Minibinder changes at the interface with PCu(A)C

The starting design is a helical minibinder of 73 residues that lays its first helix across a methionine-rich surface of strands and loops on the copper chaperone PCu(A)C. All structures and effects on binding described here come from computation, not from experiment.

Target sequence: MKLGLALMLAMGTAAAHDYQVGELKIAHPWTRATPPAAKMGGVFLSVNNLSKEGDTLLKAESEVAEQAELHQMSMVDGVMKMRQVPSINVPASGEVKLAPGGLHIMLINLKQALKEGEKIPLKLTFAKAGTVEVKVRVEAMGSQGVAPGAAH

Starting binder: DEEEISPTDRFLFKEVINILLSKHKIVKLYNFIKSFPNISKKVARELIKEYGDEKPKKKKKLEKLLKKLEEEQ

Structure prediction before any mutation:
């Protein structure tokens, strides 16, 4: 049982790559390692909303980049396209996944390469739940995401 | 002879390579490269090199397909 007794400064337990802010559970924040001169990185995670009311991810920020944006990829006739979205809906009693080939957080103008094995800070601001900081695991450059409970 | 692609397009191409190769869809990746007129062979090689540090077996197959594309014109 790892139900935490106290909500400490919007930092949930990191033991299972899960974070909580209000009634939102944020799971498995990860990104890919980048080559030395890379300007962009993508962050992936999932948000499970335990509330009967919807919420909205409004913005993300990280000190490792000059700015972050919310983006969506989609494949149309074999061509992958990407566009910025103003926000990401988190359904009531539901889940939203930010995953390769779909929604993601784009880190723009990285200040340094993202090195496999590092953890980088990411601040997420939700309309109702508020702001939380999570640690994003930097995985291998070709990673598709680590299964829950896999190596840390 | 340096060709530039935007940082956004570079990220997009890397994501496509990752997705298609992770699903063992080498033929689809070959077709994607062949049908995408805004990517030069030099840029495609650069992206393959970056990916190949992670997955050497896939790198060799992709390089063979790229060479065949160059020969076919």
């Amino acid at each position: 049982m790892k139900l935490g007794l106290a909500l400490m400064l919007a930092m949930g337990t990191a033991a299972a790559h899960d974070y909580q802010v209000g009634e939102l559970k944020i799971a498995h924040p990860w990104t890919r390692a980048t080559p030395p001169a890379a300007k962009m990185g993508g962050v992936f995670l999932s948000v499970n909303n335990l509330s009967k009311e919807g919420d909205t991810l409004l913005k993300a920020e990280s000190e490792v980049a000059e700015q972050a944006e919310l983006h969506q990829m989609s494949m149309v006739d074999g061509v992958m396209k990407m566009r910025q979205v103003p926000s990401i809906n988190v359904p009531a009693s539901g889940e939203v996944k930010l995953a390769p080939g779909g929604l993601h957080i784009m880190l723009i103008n990285l200040k340094q390469a993202l090195k496999e094995g590092e953890k980088i800070p990411l601040k997420l601001t939700f309309a109702k739940a508020g702001t939380v900081e999570v640690k994003v695991r930097v995985e291998a450059m070709g990673s598709q995401g680590v299964a829950p409970g896999a190596a840390h | 002879d340096e060709e530039e692609i935007s940082p956004t397009d570079r990220f997009l191409f890397k994501e496509v390579i990752n997705i298609l190769l992770s699903k063992h869809k080498i033929v689809k990746l070959y077709n994607f490269i062949k049908s995408f007129p805004n990517i030069s062979k030099k840029v495609a090689r650069e992206l393959i090199k970056e990916y190949g540090d992670e997955k050497p077996k896939k790198k060799k197959k992709l390089e063979k397909l790229l060479k065949k594309l160059e020969e076919e014109q």

On binder helix 1, F11 lies over target M40, G41, G42, M82, H104 and M106, while L12 meets target M73 and M80, and E15 forms a salt bridge with target R32. Binder helix 3 reaches target P35 and M141. Each mutant is made from, and compared with, the best design so far, called the reference. All changes are in the binder.

1. L12→V, S22→H and F36→Y together are predicted to be strongly deleterious. In the reference, binder L12 rests against target M73 and M80, and S22 against target Q144, while binder F36 has no consistent partner. The mutant cannot be placed reliably, so its contacts are unknown. Valine is shorter than leucine and less suited to a helix, which may matter, but no change is isolated.

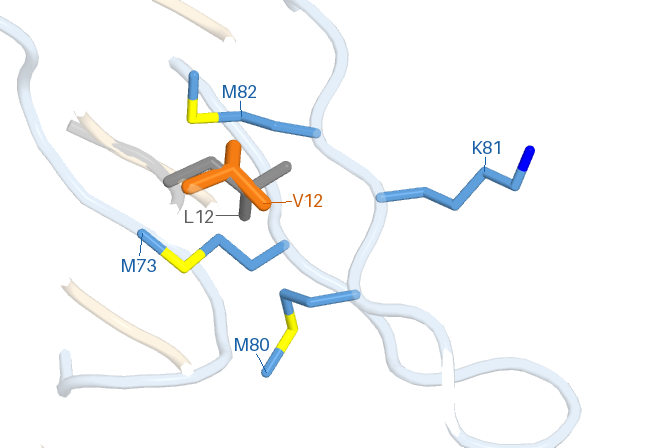
L12→V is overlaid on the earlier pose near target M73, M80, K81 and M82, with the old side chain gray, the new one orange and target residues blue. Throughout, dashed lines are the polar contacts of just the one model drawn; the discussion ignores those that don't recur across predictions.

2. L12→F, V16→A and N18→I are predicted to be neutral as a set. The ring of binder F12 keeps target M73 and M80 and adds target K81 and M82, and the smaller A16 still reaches target M80. Binder position 18 loses its backbone hydrogen bond to target Q144, while binder S22 gains a hydrogen bond to that residue. Gains and losses may cancel, and the reference stays.

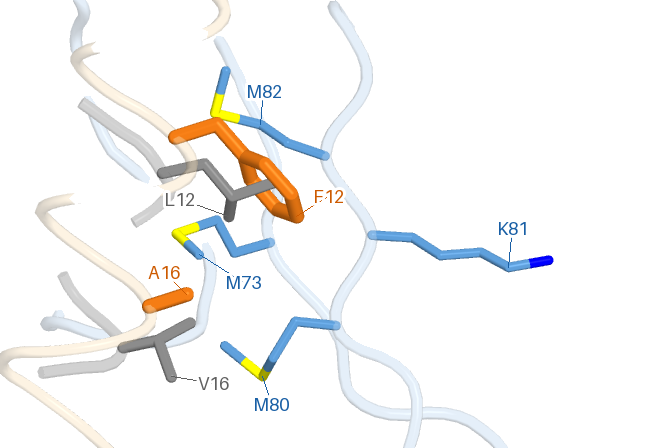
L12→F and V16→A are shown with target M73, M80, K81 and M82.

3. F11→V, K14→D, F32→W and E54→D are predicted to destabilize the complex severely. No dependable pose emerges. Binder K14 and F32 only graze the target in the reference, and E54 lies against target M141, whereas binder F11 covers a broad patch. Valine probably cannot span that patch, although the other changes may share the blame.

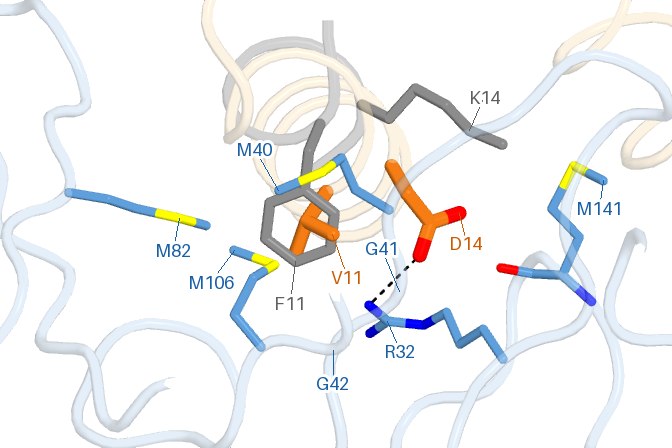
F11→V and K14→D appear with target R32, M40, G41, G42, M82, M106 and M141.

4. The mutant carrying F11→T, E15→D, F32→L and K55→R is far inferior by the score. Its position on the target is again uncertain. Threonine puts a small polar group where the binder's ring lay among target methionines, and aspartate shortens the side chain that paired with target R32. Either could matter more than the changes at binder 32 and 55, whose original contacts are marginal.

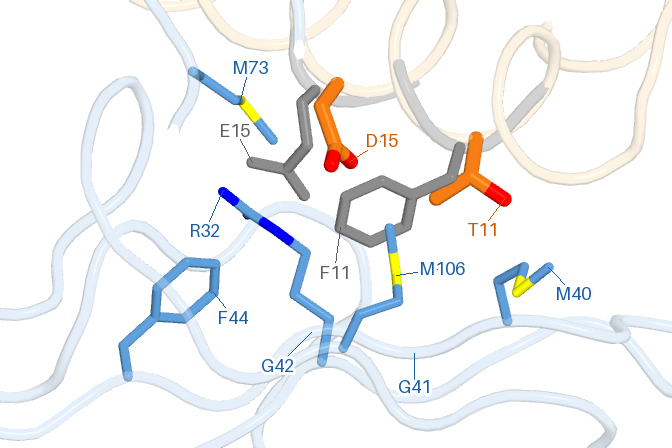
F11→T and E15→D are overlaid on the earlier pose near target R32, M40, F44, M73 and M106.

5. K14→R is predicted to be harmless but brings no gain. The arginine keeps the charge and turns a glancing contact with target P35 into steady packing. Binder F36 picks up target V79, but binder N18 loses its packing against target R32 and its backbone hydrogen bond to target Q144. The exchange appears even, and the change is not kept.

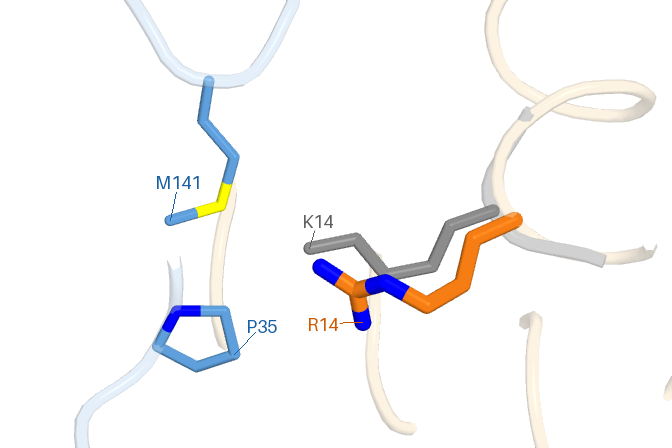
K14→R is shown beside target P35 and M141.

6. On its own, E15→D is predicted to be very harmful. Binder E15 pairs with target R32 and lies against target M73, and with aspartate the model finds no convincing placement. The charge is unchanged and the side chain is just one methylene shorter, so reach probably matters, perhaps along with aspartate's weaker preference for helices. This change could also suffice to explain mutant 4.

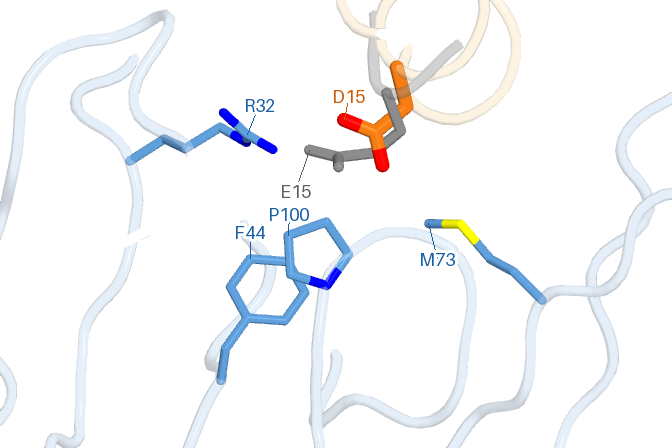
E15→D is overlaid on the earlier pose with target R32, F44, M73 and P100.

7. E54→L is predicted to be beneficial. In the reference, this helix 3 glutamate touches target M141 but also sits near the negative charge of target E116. The leucine makes no consistent target contact in this model, so the gain plausibly comes from removing repulsion. This mutant becomes the reference.

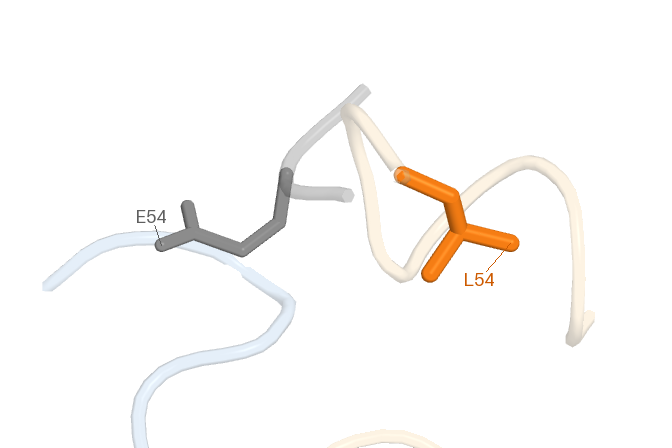
E54→L is shown with the old binder overlaid on the new pose and no target residue near enough to draw.

8. Together, T8→K, L12→F, N18→I and I19→V are predicted to stabilize the complex. The pose shifts. Binder F12 adds target K81 to the methionines that leucine reached, V19 meets target G101 as well as P100, and I18 stays against target R32. Binder K8 only brushes target M40, H71 and M82, while binder Y51 gains target M141. The changes at 12 and 18 also occur in neutral mutant 2, so their companions or the new background may make the difference. All four are carried forward.

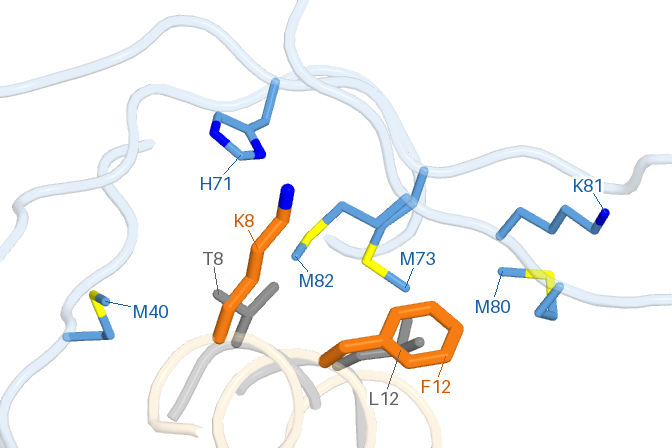
L12→F and T8→K appear with target M40, H71, M73, M80, K81 and M82.

9. K8→R, F11→W and E15→Q are predicted to be strongly deleterious in combination. Binder R8 gains a salt bridge to target E69, and W11 touches the same residues as phenylalanine did. Binder Q15, however, offers target R32 only a hydrogen bond in place of the salt bridge, and binder E50 loses target P35. The missing charge is a plausible cause, though the larger ring may also fit less well.

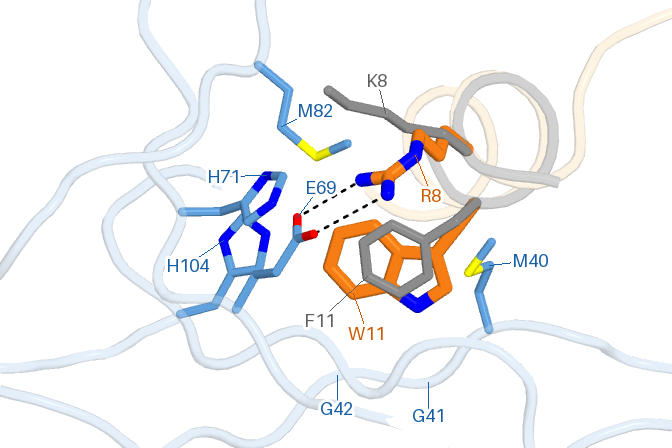
F11→W and K8→R are shown among target M40, G41, G42, E69, H71, M82 and H104.

10. The pair K55→V and E72→S is predicted to be helpful. Neither position, one in a loop and one in helix 4, holds a steady target contact before or after. Elsewhere, binder E15 adds packing against target R32 and F32 settles against target M80, while contacts with target Q144, P35 and M141 drop away. The contacts give no clear explanation for the gain. Both changes enter the reference.

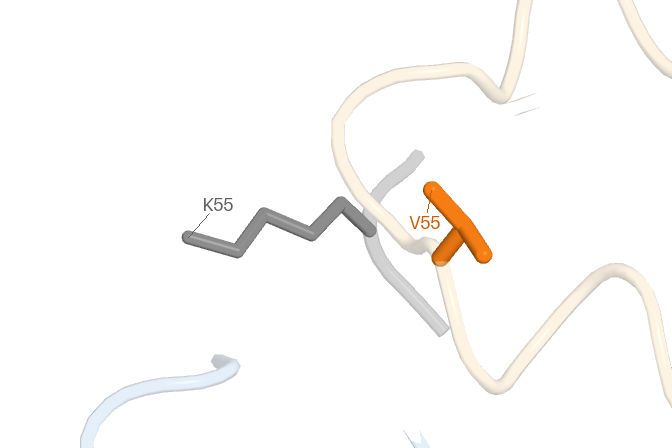
K55→V is shown with the old binder overlaid on the new pose and no target residue within drawing range.

11. With E3→D, V16→A and V43→K, the mutant is superior by the score. Binder positions 3 and 43 have no regular target partner. Alanine at 16 only skims target M73 and M80, where valine packed against M80, and binder L20 now reaches that methionine. A smaller side chain may let the helix settle differently, but V16→A is not isolated and also occurs in neutral mutant 2. All three changes are kept.

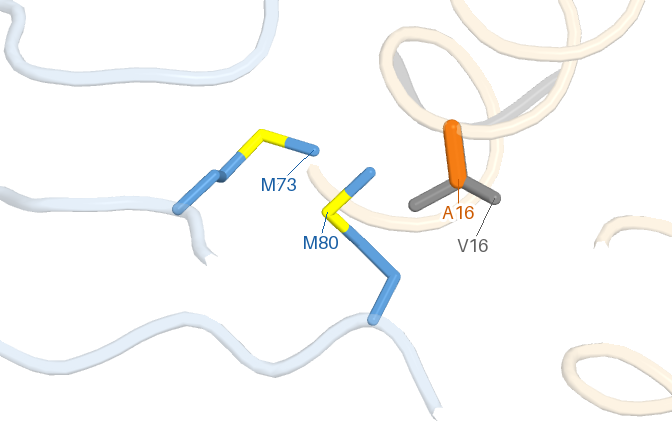
V16→A is shown next to target M73 and M80.

12. P7→E, F11→L and A16→V are predicted to destabilize the complex greatly. Binder E7 retains the proline's contacts with target K39 and M40, and V16 again presses against target M80. Binder L11 keeps target M40, G41 and M106 but loses G42, M82 and H104. Elsewhere, binder K28 leaves target M75 and binder S35 gains target V79. The smaller footprint at 11 suggests that hydrophobicity alone is not enough there, although the other changes may contribute.

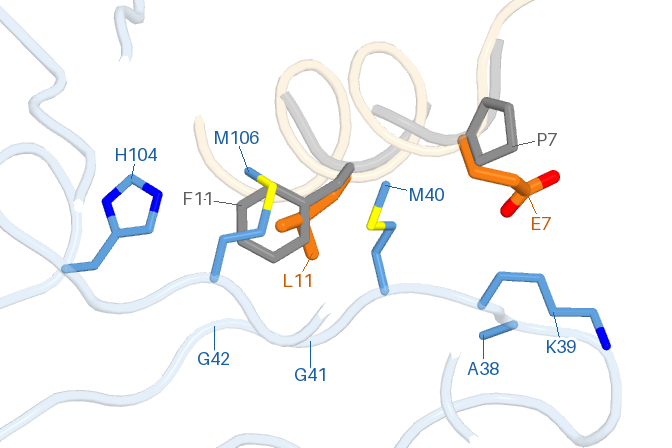
F11→L and P7→E appear with target A38, K39, M40, G41, G42, H104 and M106.

13. Combining F11→H with I18→V is predicted to be harmful. Binder H11 keeps the nearby methionines and forms a hydrogen bond with target H104, but no longer covers target G41 and G42. Binder V18 touches target G142 instead of R32. Glycines leave the strand backbone exposed, a flat surface that probably suits a phenyl ring better than a smaller, polar one. The two changes cannot be weighed separately.

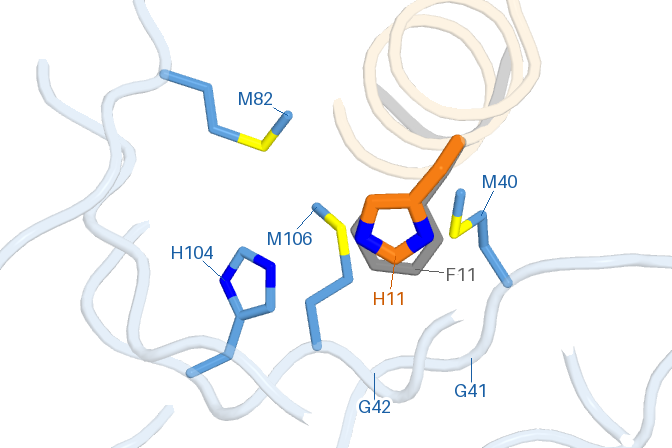
F11→H is shown with target M40, G41, G42, M82, H104 and M106.

14. K8→Y, V19→K and F32→T are predicted to be neutral overall. In the current reference, binder K8 forms a salt bridge with target E69 and lies along target M40 and M106. Tyrosine replaces the bridge with a hydrogen bond and adds target H71 and I108. Binder K19 trades packing for a hydrogen bond to the backbone of target P100, and T32 both touches target M80 and bonds to its backbone. These sites seem to accept other chemistry, but the reference stays.

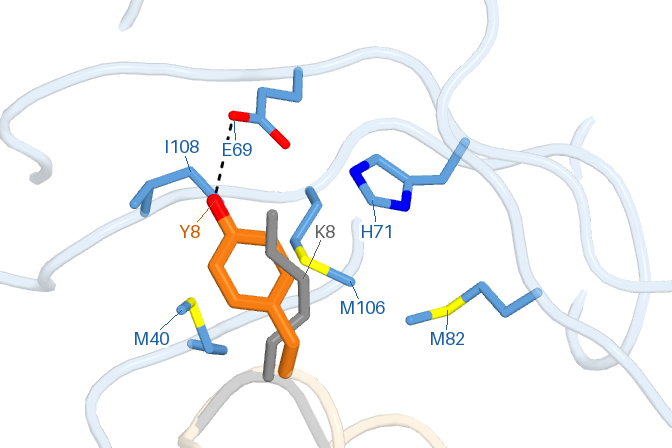
K8→Y is shown among target M40, E69, H71, M82, M106 and I108.

15. D9→L is predicted to be neutral. Although it belongs to helix 1, binder position 9 makes no lasting target contact with either side chain. The added hydrophobic surface apparently finds nothing on the target to cover, and the change is not kept.

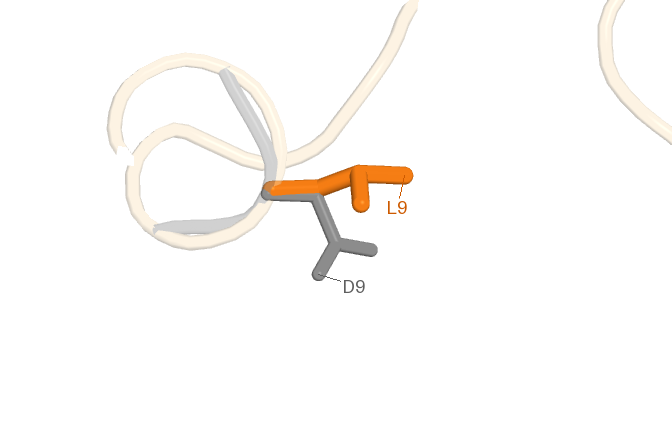
D9→L is shown with no target residue close enough to draw.

16. The set F12→L, F32→K and L54→A is predicted to be highly deleterious. Binder L12 and A54 keep the partners of the larger residues, which for position 54 is now target M141. Binder K32 touches target M75 instead of M80. Binder L20 also loses target M80, and binder K8 loses target M106 and its bridge to E69. New contacts with target M82, Q144 and V79 apparently do not compensate. Thinner nonpolar cover around target M80 may be responsible, but no single change can be blamed.

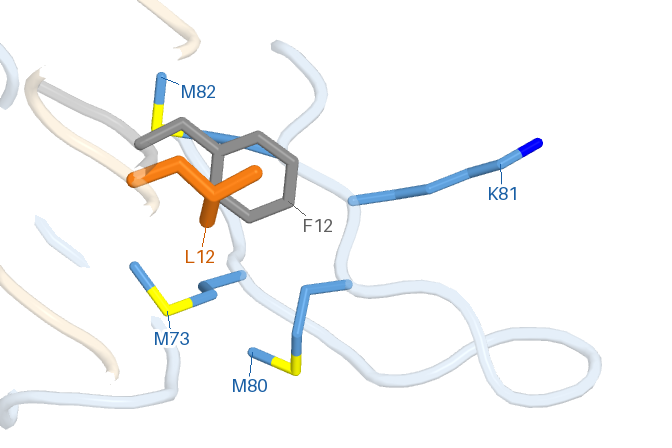
F12→L appears beside target M73, M80, K81 and M82.

17. E4→Y with I17→L is about level with the reference by the score. Binder position 4 lies in the opening loop and 17 in helix 1, and neither engages the target steadily before or after, which fits the outcome. Neither change is carried forward.

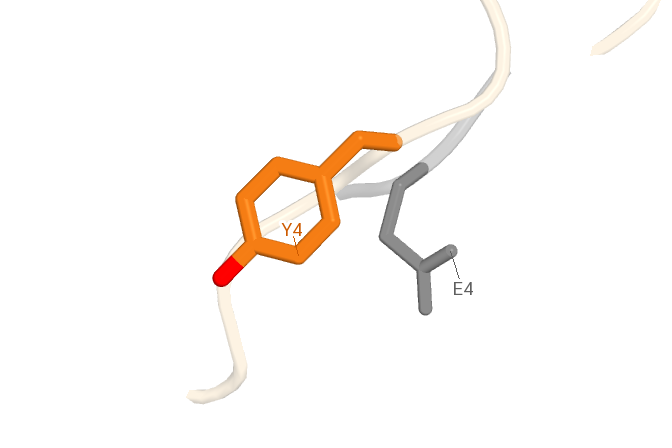
E4→Y is shown without target residues, none being near enough to draw.

18. V27→D is predicted to be harmless. This helix 2 position has no regular target contact as valine or as aspartate, so the new charge seems to be tolerated without adding anything. The reference is unchanged.

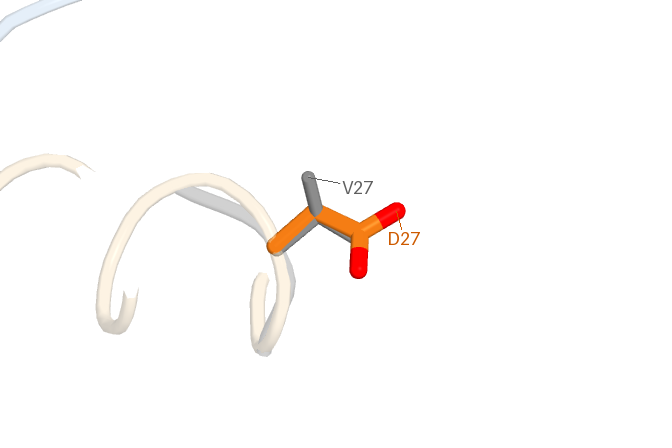
V27→D is shown with no target residue in drawing range.

19. L29→A is predicted to be deleterious. Neither side chain at this helix 2 position makes steady contact with the target, and the only interface difference is that binder A16 gains packing against target M80. The contacts do not explain the loss. One possibility is that leucine supports the binder's own fold. The change is dropped.

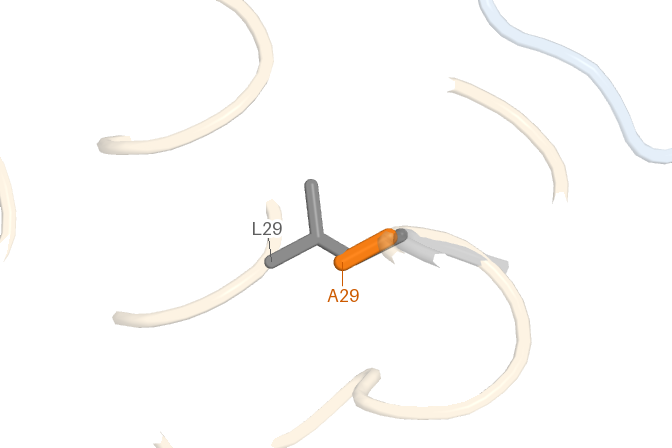
L29→A is shown alone, as no target residue lies close enough to draw.

The best design overall is mutant 11, which is far superior to the start by the score and has a confidently predicted interface. It carries E3→D, T8→K, L12→F, V16→A, N18→I, I19→V, V43→K, E54→L, K55→V and E72→S.

Final binder: DEDEISPKDRFFFKEAIIVLLSKHKIVKLYNFIKSFPNISKKKARELIKEYGDLVPKKKKKLEKLLKKLEESQ

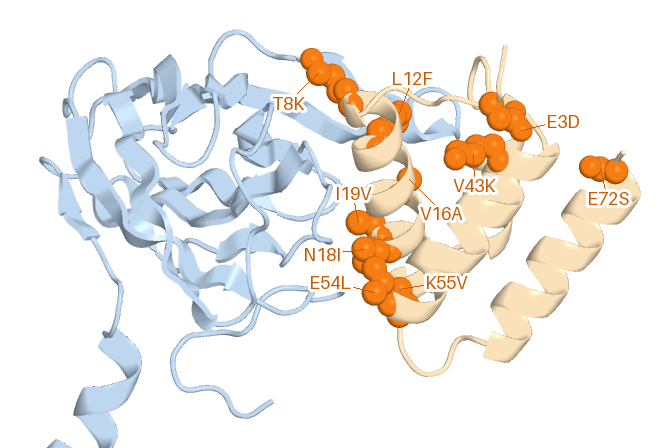
The final complex is shown with the target pale blue, the binder pale orange and the side chains that differ from the start as orange spheres.

Against this target, the predictions favor a helix that presents two aromatic rings and a glutamate. Phenylalanine at binder 11 covers target G41, G42, H104 and the surrounding methionines. Every mutant replacing it fares worse, although each also carries other changes. Phenylalanine at binder 12 lies against target M73, M80, K81 and M82, with less clear evidence of an advantage over leucine. Glutamate at binder 15 pairs with target R32 and has the most direct support, since aspartate alone is predicted to be very harmful.

Around that center, the predictions allow more variety. Binder 8 can meet target E69 with lysine or tyrosine. The best design has a small residue at 16, aliphatic residues at 18 and 19, and L20 and F32 against target M80, though a mutant with lysine at 19 and threonine at 32 does about as well. At binder 54, near target E116, leucine is favored over glutamate. The predictions argue against shortening or neutralizing binder E15, resizing the ring at 11, stripping nonpolar cover from target M80, and trimming binder L29 to alanine, even though it makes no steady contact with the target.